# Mutating a minibinder against a Brevundimonas ASCH domain protein

The target is an ASCH domain-containing protein from Brevundimonas, possibly shown here as just one domain.

Target sequence: MSFGELLADLDATVFSHLSDDTAAVWHRAAGPTYTVAAMVEGGEKQAAPGGLPSFSSGTVIRLSAAELIAKVPDLSGLTQEQIEQIAPEYAQAFPPPPQHPVAGEQIVVLGKRYIFHGEPWLDDASDSRDWLCPVTAA

The site lies along the target's helical N-terminal stretch, where hydrophobic side chains mix with polar and acidic ones, and takes in a nearby loop. A 79-residue minibinder faces it mainly with helices 1 and 4.

Starting binder: SKNLLIFFFKDYGIALKNKGEKEIEIEKRRTTRSLKRYLKKYPNLSKKERELIDAFYRVLDNPLSEDDLKEFIRLLKEI

Here is the predicted structure of the unmutated complex.
């Protein structure tokens, strides 16, 4: 097993054991609803220029990029006709959304509703295996 | 717990992506300090939790060791 495969195994193990909700409900704005594993985390701490740390107080949702790639079709570069043929559940979604959450979409984690905002990013600490998705409480 | 794995991911991501020794050392110090505070707050850990923490420290000491990472994952799966 390669080192990269070990890190993938670690990431999958983390989600299987430490997700706050293994069946969080992600409502796409123009597309289906998905059930995904999710972790709710506090805001990311950043160092300001000049060395003084600052703390972002926002809430983020951690999602598995591997799970999203497995569940959400990659529609990039497709015409609307191709989308209607290949992924009819996205027939009303043009331009096609990315495989990760976008601002305005919602997720329910342990019965609490969150609204995605801003731009998600891949967490360097997970070797870019986890999406960190900023949210506000609905 | 998630706090323990956040400490692990932070050190691993830095070691794998950024080869700057100073940045890695700074983050290892911060992670070790935060972990020590966590352990003082929760001193009554189970035997399996103590084994997992020991395996975590071995990974931090040698973050590119496949054997230490395998053992950490094995113990994590038992939690």

All structures and mutation effects here come from computational prediction, not measurement. Every mutation is in the binder, and each design is compared with the current lead, initially the starting sequence.

## Design 1

What does Phe9→Ala in helix 1 do? Predicted binding is essentially unchanged, and the lead stays. The ring lies against target Leu10, Val14 and Ala125, whereas alanine makes no consistent contact. Although it touches hydrophobic surface, Phe9 appears dispensable.

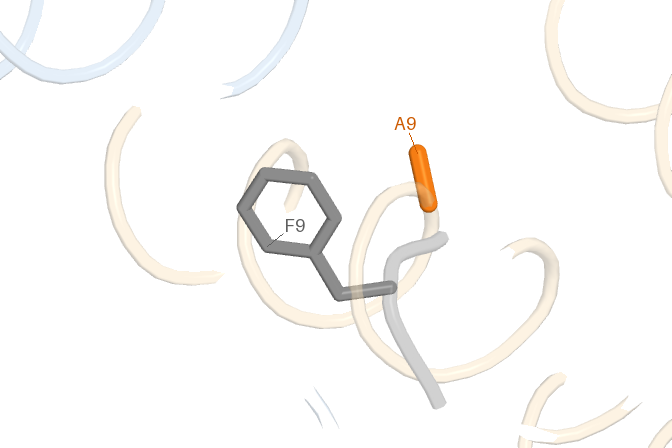
Phe9→Ala, with the old binder overlaid on the new pose, old side chain gray and new orange; no target residue (otherwise blue) is near enough to draw. The close-ups each come from a single predicted structure, whose polar contacts are dashed; only those that persist from model to model count as bonds in the text.

## Design 2

How do Leu5→Phe, Phe9→Leu and Lys77→Leu fare together? The design is predicted to bind far more weakly and is dropped. In the lead, Leu5 meets target Leu18, Phe9 covers its hydrophobic patch, and Lys77 in helix 4 forms a salt bridge with target Asp9. The variant has no reliable placement, so no single mutation can be blamed.

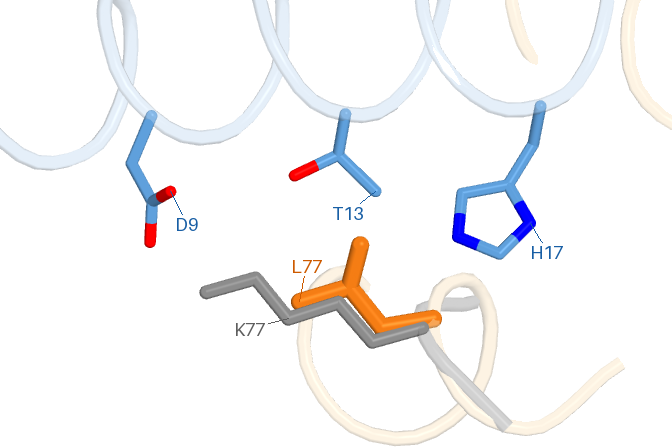
Lys77→Leu, overlaid on the earlier design's pose, with target Asp9, Thr13 and His17.

## Design 3

What follows from Glu66→Ala in helix 4? The design is predicted to bind about as tightly as the lead, which is retained. Glutamate rests against target Phe3 and Leu6, while alanine only grazes them, suggesting that this packing contributes little.

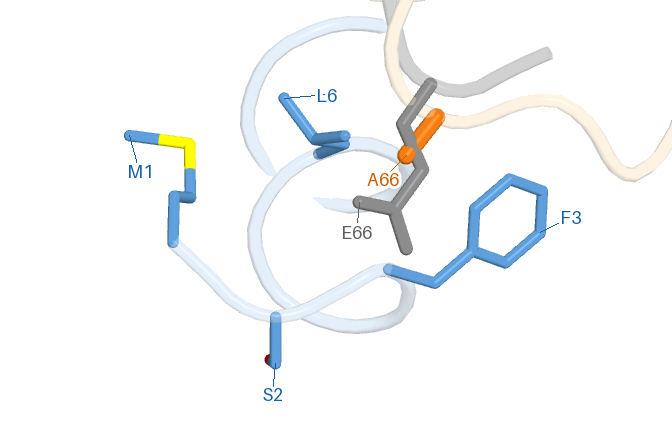
Glu66→Ala beside target Met1, Ser2, Phe3 and Leu6.

## Design 4

What happens with Phe9→Leu, Leu64→Val and Leu76→Gln? Much weaker binding is predicted, so none is kept. Besides changing Phe9, this shortens a loop residue touching target Phe3 and makes a helix 4 residue beside target Thr13 polar. Lost hydrophobic packing could be responsible, but the modelled pose is too uncertain to say.

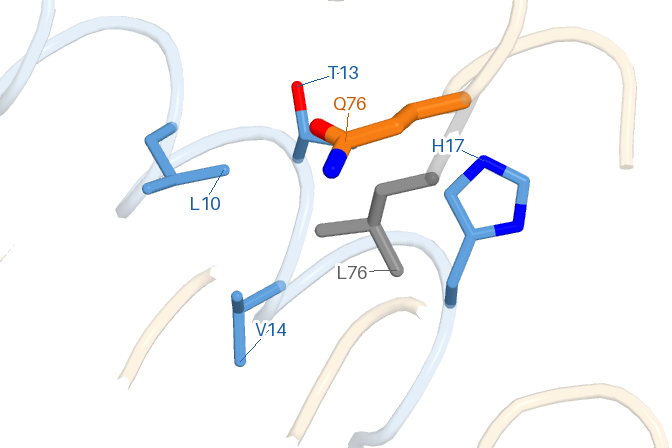
Leu76→Gln near target Leu10, Thr13, Val14 and His17.

## Design 5

What comes of combining Ile6→Met, Phe9→Ile and Glu66→Lys? This design is predicted to bind more tightly and becomes the current lead. Ile6 in helix 1 only brushes target Glu41, whereas methionine reaches target Val14. Ile9 keeps the contact with target Leu10. Lys66 still lies against target Phe3 and Leu6, and its amine can donate a hydrogen bond, here to the backbone of target Met1. The gain cannot be divided among the three.

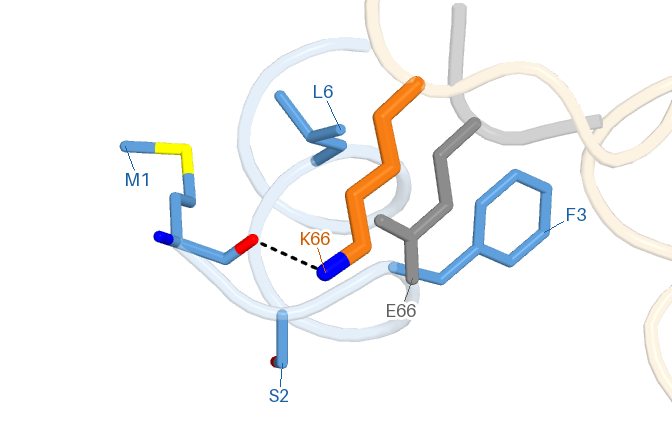
Glu66→Lys with target Met1, Ser2, Phe3 and Leu6.

## Design 6

How does Ile14→Asn in helix 1 affect the complex? Tighter binding is predicted, making this the current lead. Isoleucine touches target Ala125, while asparagine sits against target Arg129, where a polar side chain may be more at home.

The pose also shifts. Binder Asn3 and Phe7 gain target Leu18, Met6 gains target His17, and Lys10 leaves the like charge of target Arg62. Binder Lys2 and Lys77 lose target Leu18 and Thr13, respectively. The benefit may come from this broader repositioning.

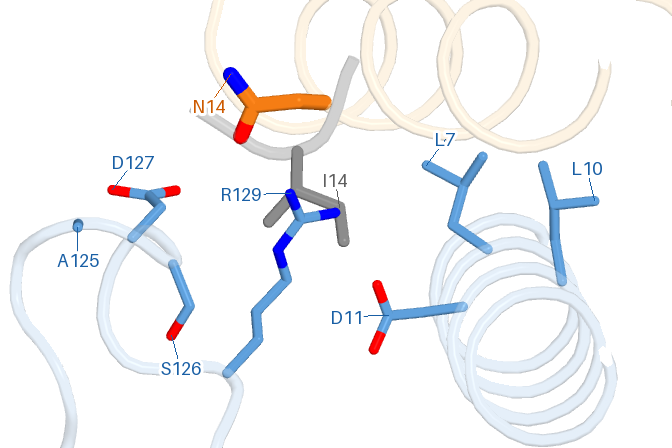
Ile14→Asn among target Asp11, Ala125, Asp127 and Arg129.

## Design 7

What is the effect of Met6→Ile alone? The binder is predicted to bind much more weakly, and Met6 stays. Methionine lies against target His17 and Leu18, but isoleucine meets target Met39 in a shifted pose. Binder Asn3 and Phe7 lose target Leu18, Asn14 loses target Arg129, and Lys10 again approaches target Arg62. The long, flexible methionine probably supports the lead's pose in a way that branched isoleucine cannot.

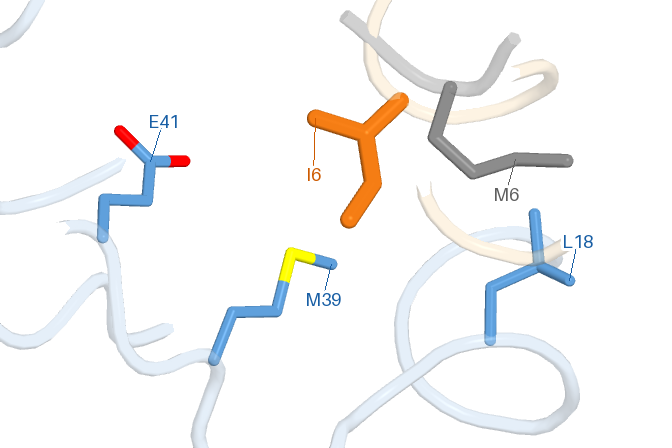
Met6→Ile, with the old binder overlaid on the new pose, near target Leu18, Met39 and Glu41.

## Design 8

What does Lys10→Arg in helix 1 change? It yields a design predicted to bind more tightly, which takes over as the current lead. Lysine lies against target Arg129. Arginine forms salt bridges with target Asp11 and Asp130 and packs against target Val14. Its broad guanidinium group suits neighbouring carboxylates, perhaps enough to offset the positive charge of Arg129, which remains close.

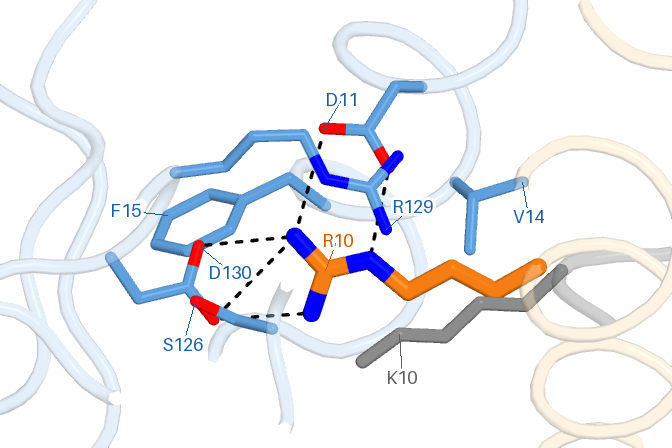
Lys10→Arg with target Asp11, Val14, Arg129 and Asp130.

## Design 9

What happens when helix 1 carries Leu16→Asn? Predicted binding hardly moves, and Leu16 is retained. Leucine touches target Leu7, while asparagine finds no steady partner. Elsewhere, binder Lys77 regains target Thr13. The hydrophobic contact at position 16 seems optional.

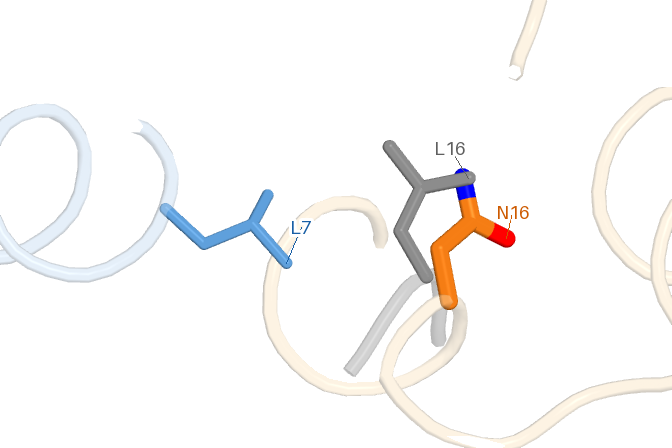
Leu16→Asn beside target Leu7.

## Design 10

How does Phe7→Leu in helix 1 compare? It is predicted to bind about as well, leaving the lead in place. The ring rests on target Leu18, which the smaller leucine scarcely reaches. This contact apparently adds little by itself.

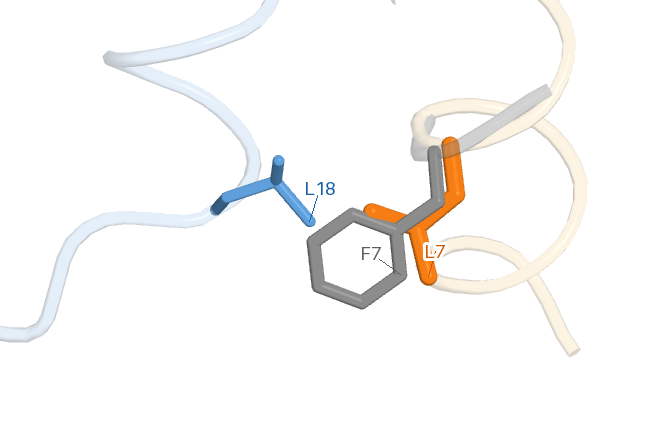
Phe7→Leu beside target Leu18.

## Design 11

What results from Met6→Ile, Arg10→Lys and Lys66→Glu together? Predicted binding is far weaker, and all three are discarded. Ile6 touches target Val14, Leu18 and Met39 but not His17. Lys10 keeps the salt bridges to target Asp11 and Asp130 but sits near target Arg62, and Glu66 lacks the hydrogen bond to target Met1. Binder Asn3 and Phe7 again lose target Leu18. The resemblance to design 7 suggests that Ile6 contributes, though the others may too.

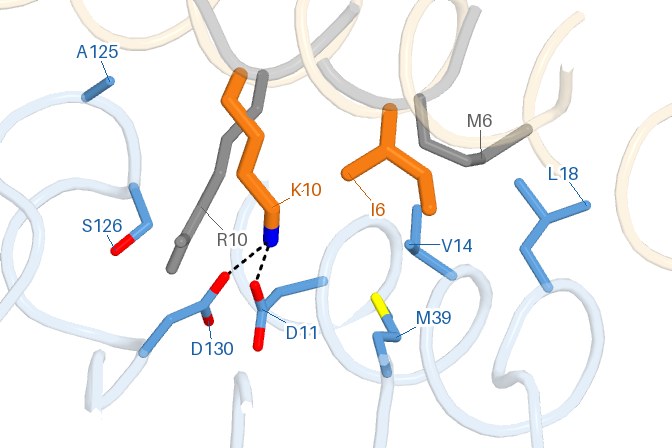
Arg10→Lys and Met6→Ile, with the old binder overlaid on the new pose, near target Asp11, Val14, Leu18, Met39 and Asp130.

## Design 12

What does Lys77→Leu do by itself? No appreciable change in binding is predicted, so the lead keeps lysine. The salt bridge with target Asp9 gives way to packing against target Thr13. Either the exchange is even or neither contact matters much. This hints that design 2 suffered from its other mutations, although its background differs.

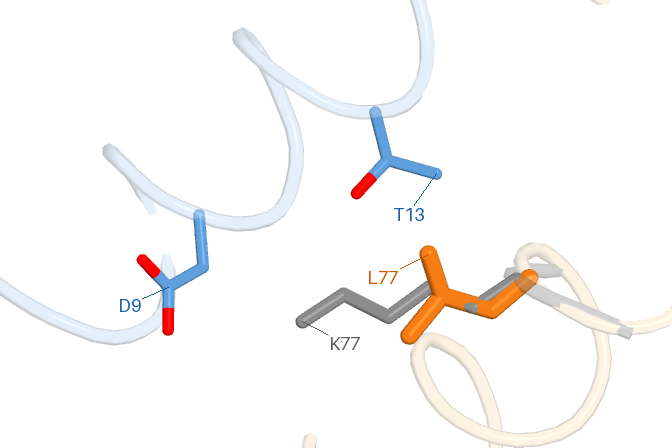
Lys77→Leu with target Asp9 and Thr13.

## Design 13

And what of the neighbouring Leu76→Lys? The design is predicted to bind far more weakly and is set aside. Leucine nestles against target Thr13 and His17, with a backbone hydrogen bond to His17. With lysine, no dependable pose emerges. A charge is probably costly in this packed position, which would also fit the result for the polar Gln76 in design 4.

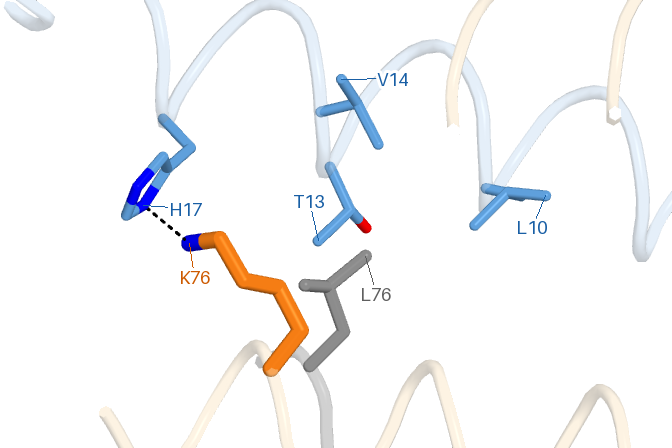
Leu76→Lys near target Leu10, Thr13, Val14 and His17.

## Design 14

How do Met6→Gly, Leu64→Tyr and Phe72→Tyr act together? They leave the design predicted to bind much more weakly, and the lead stands. Glycine gives up methionine's packing on target His17 and Leu18, while binder Phe7 moves from target Leu18 to Met39 and Arg62. Tyr64 engages target Phe3, which leucine only skims, and Tyr72 in helix 4 keeps phenylalanine's contact with target Leu10. Losing Met6 is a plausible cause, especially as glycine destabilizes helices, but the added hydroxyls could also matter.

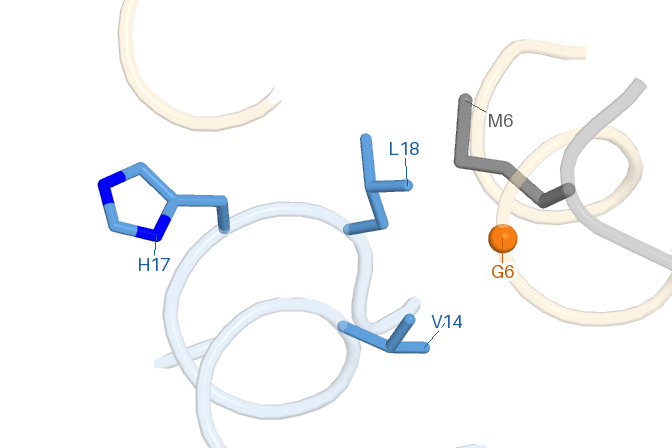
Met6→Gly near target Val14, His17 and Leu18.

## Design 15

What difference does Asn3→Glu in helix 1 make? Predicted binding stays about level, and Asn3 remains. Both side chains lie against target Leu18, so the added negative charge seems neither useful nor harmful here.

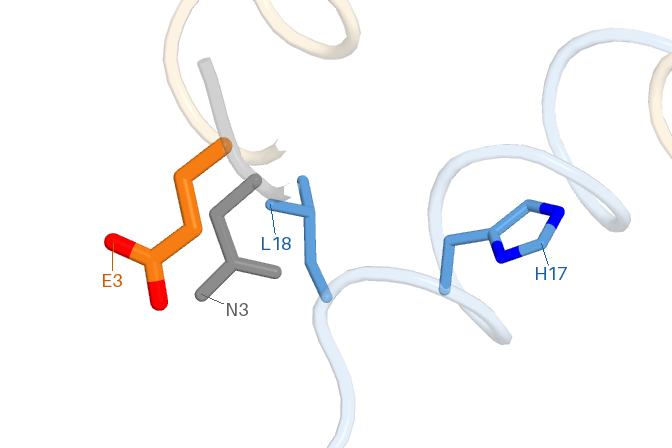
Asn3→Glu beside target His17 and Leu18.

## Design 16

Where do Phe7→Met, Arg10→Ala and Leu64→Tyr leave the binder? It is predicted to bind about as tightly as the lead, which is kept. Met7 has only a glancing contact with target Leu18, and Ala10 loses the salt bridges to target Asp11 and Asp130, while Tyr64 gains packing on target Phe3. Tyrosine might compensate, or removing the charge beside target Arg129 might help. The contacts do not settle this, but Arg10 appears replaceable in this combination.

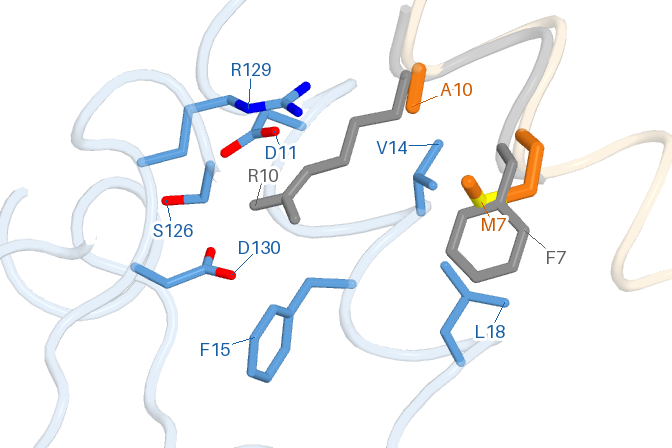
Arg10→Ala and Phe7→Met near target Asp11, Val14, Leu18, Arg129 and Asp130.

## What this target wants

The best overall is design 8, carrying Ile6→Met, Phe9→Ile, Lys10→Arg, Ile14→Asn and Glu66→Lys. It has a confidently modelled interface and is predicted to bind far more tightly than the starting binder.

Final binder: SKNLLMFFIRDYGNALKNKGEKEIEIEKRRTTRSLKRYLKKYPNLSKKERELIDAFYRVLDNPLSKDDLKEFIRLLKEI

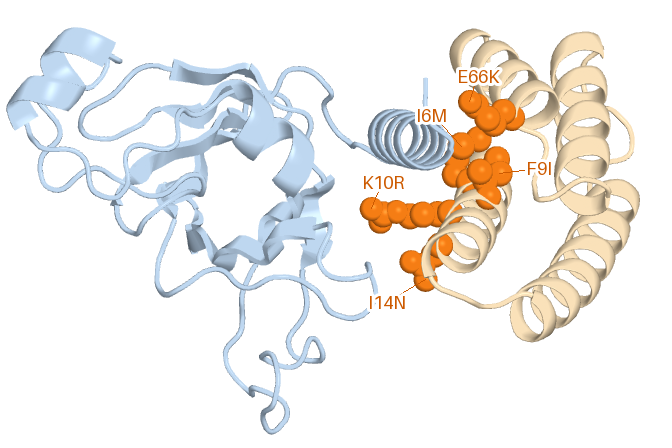
The final complex, with the target pale blue, the binder pale orange and side chains that differ from the start as orange spheres.

The predictions favor hydrophobic side chains along the target's N-terminal helical surface, most clearly binder Met6 at target His17 and Leu18, and binder Leu76 at target Thr13 and His17. Binder Leu69, Lys70, Phe72 and Ile73 together cover target Phe3, Leu6, Leu7 and Leu10, though none is tested alone.

Toward the target's loop, the predictions prefer asparagine to isoleucine at binder position 14. They also prefer arginine to lysine at position 10, facing target Asp11 and Asp130, though its salt bridges do not appear essential. Binder positions 3, 7, 16 and 77 tolerate the single substitutions tried, as do 9 and 66 in the starting design.

The predictions argue against isoleucine and possibly glycine at binder position 6, and against lysine and possibly other polar side chains at position 76.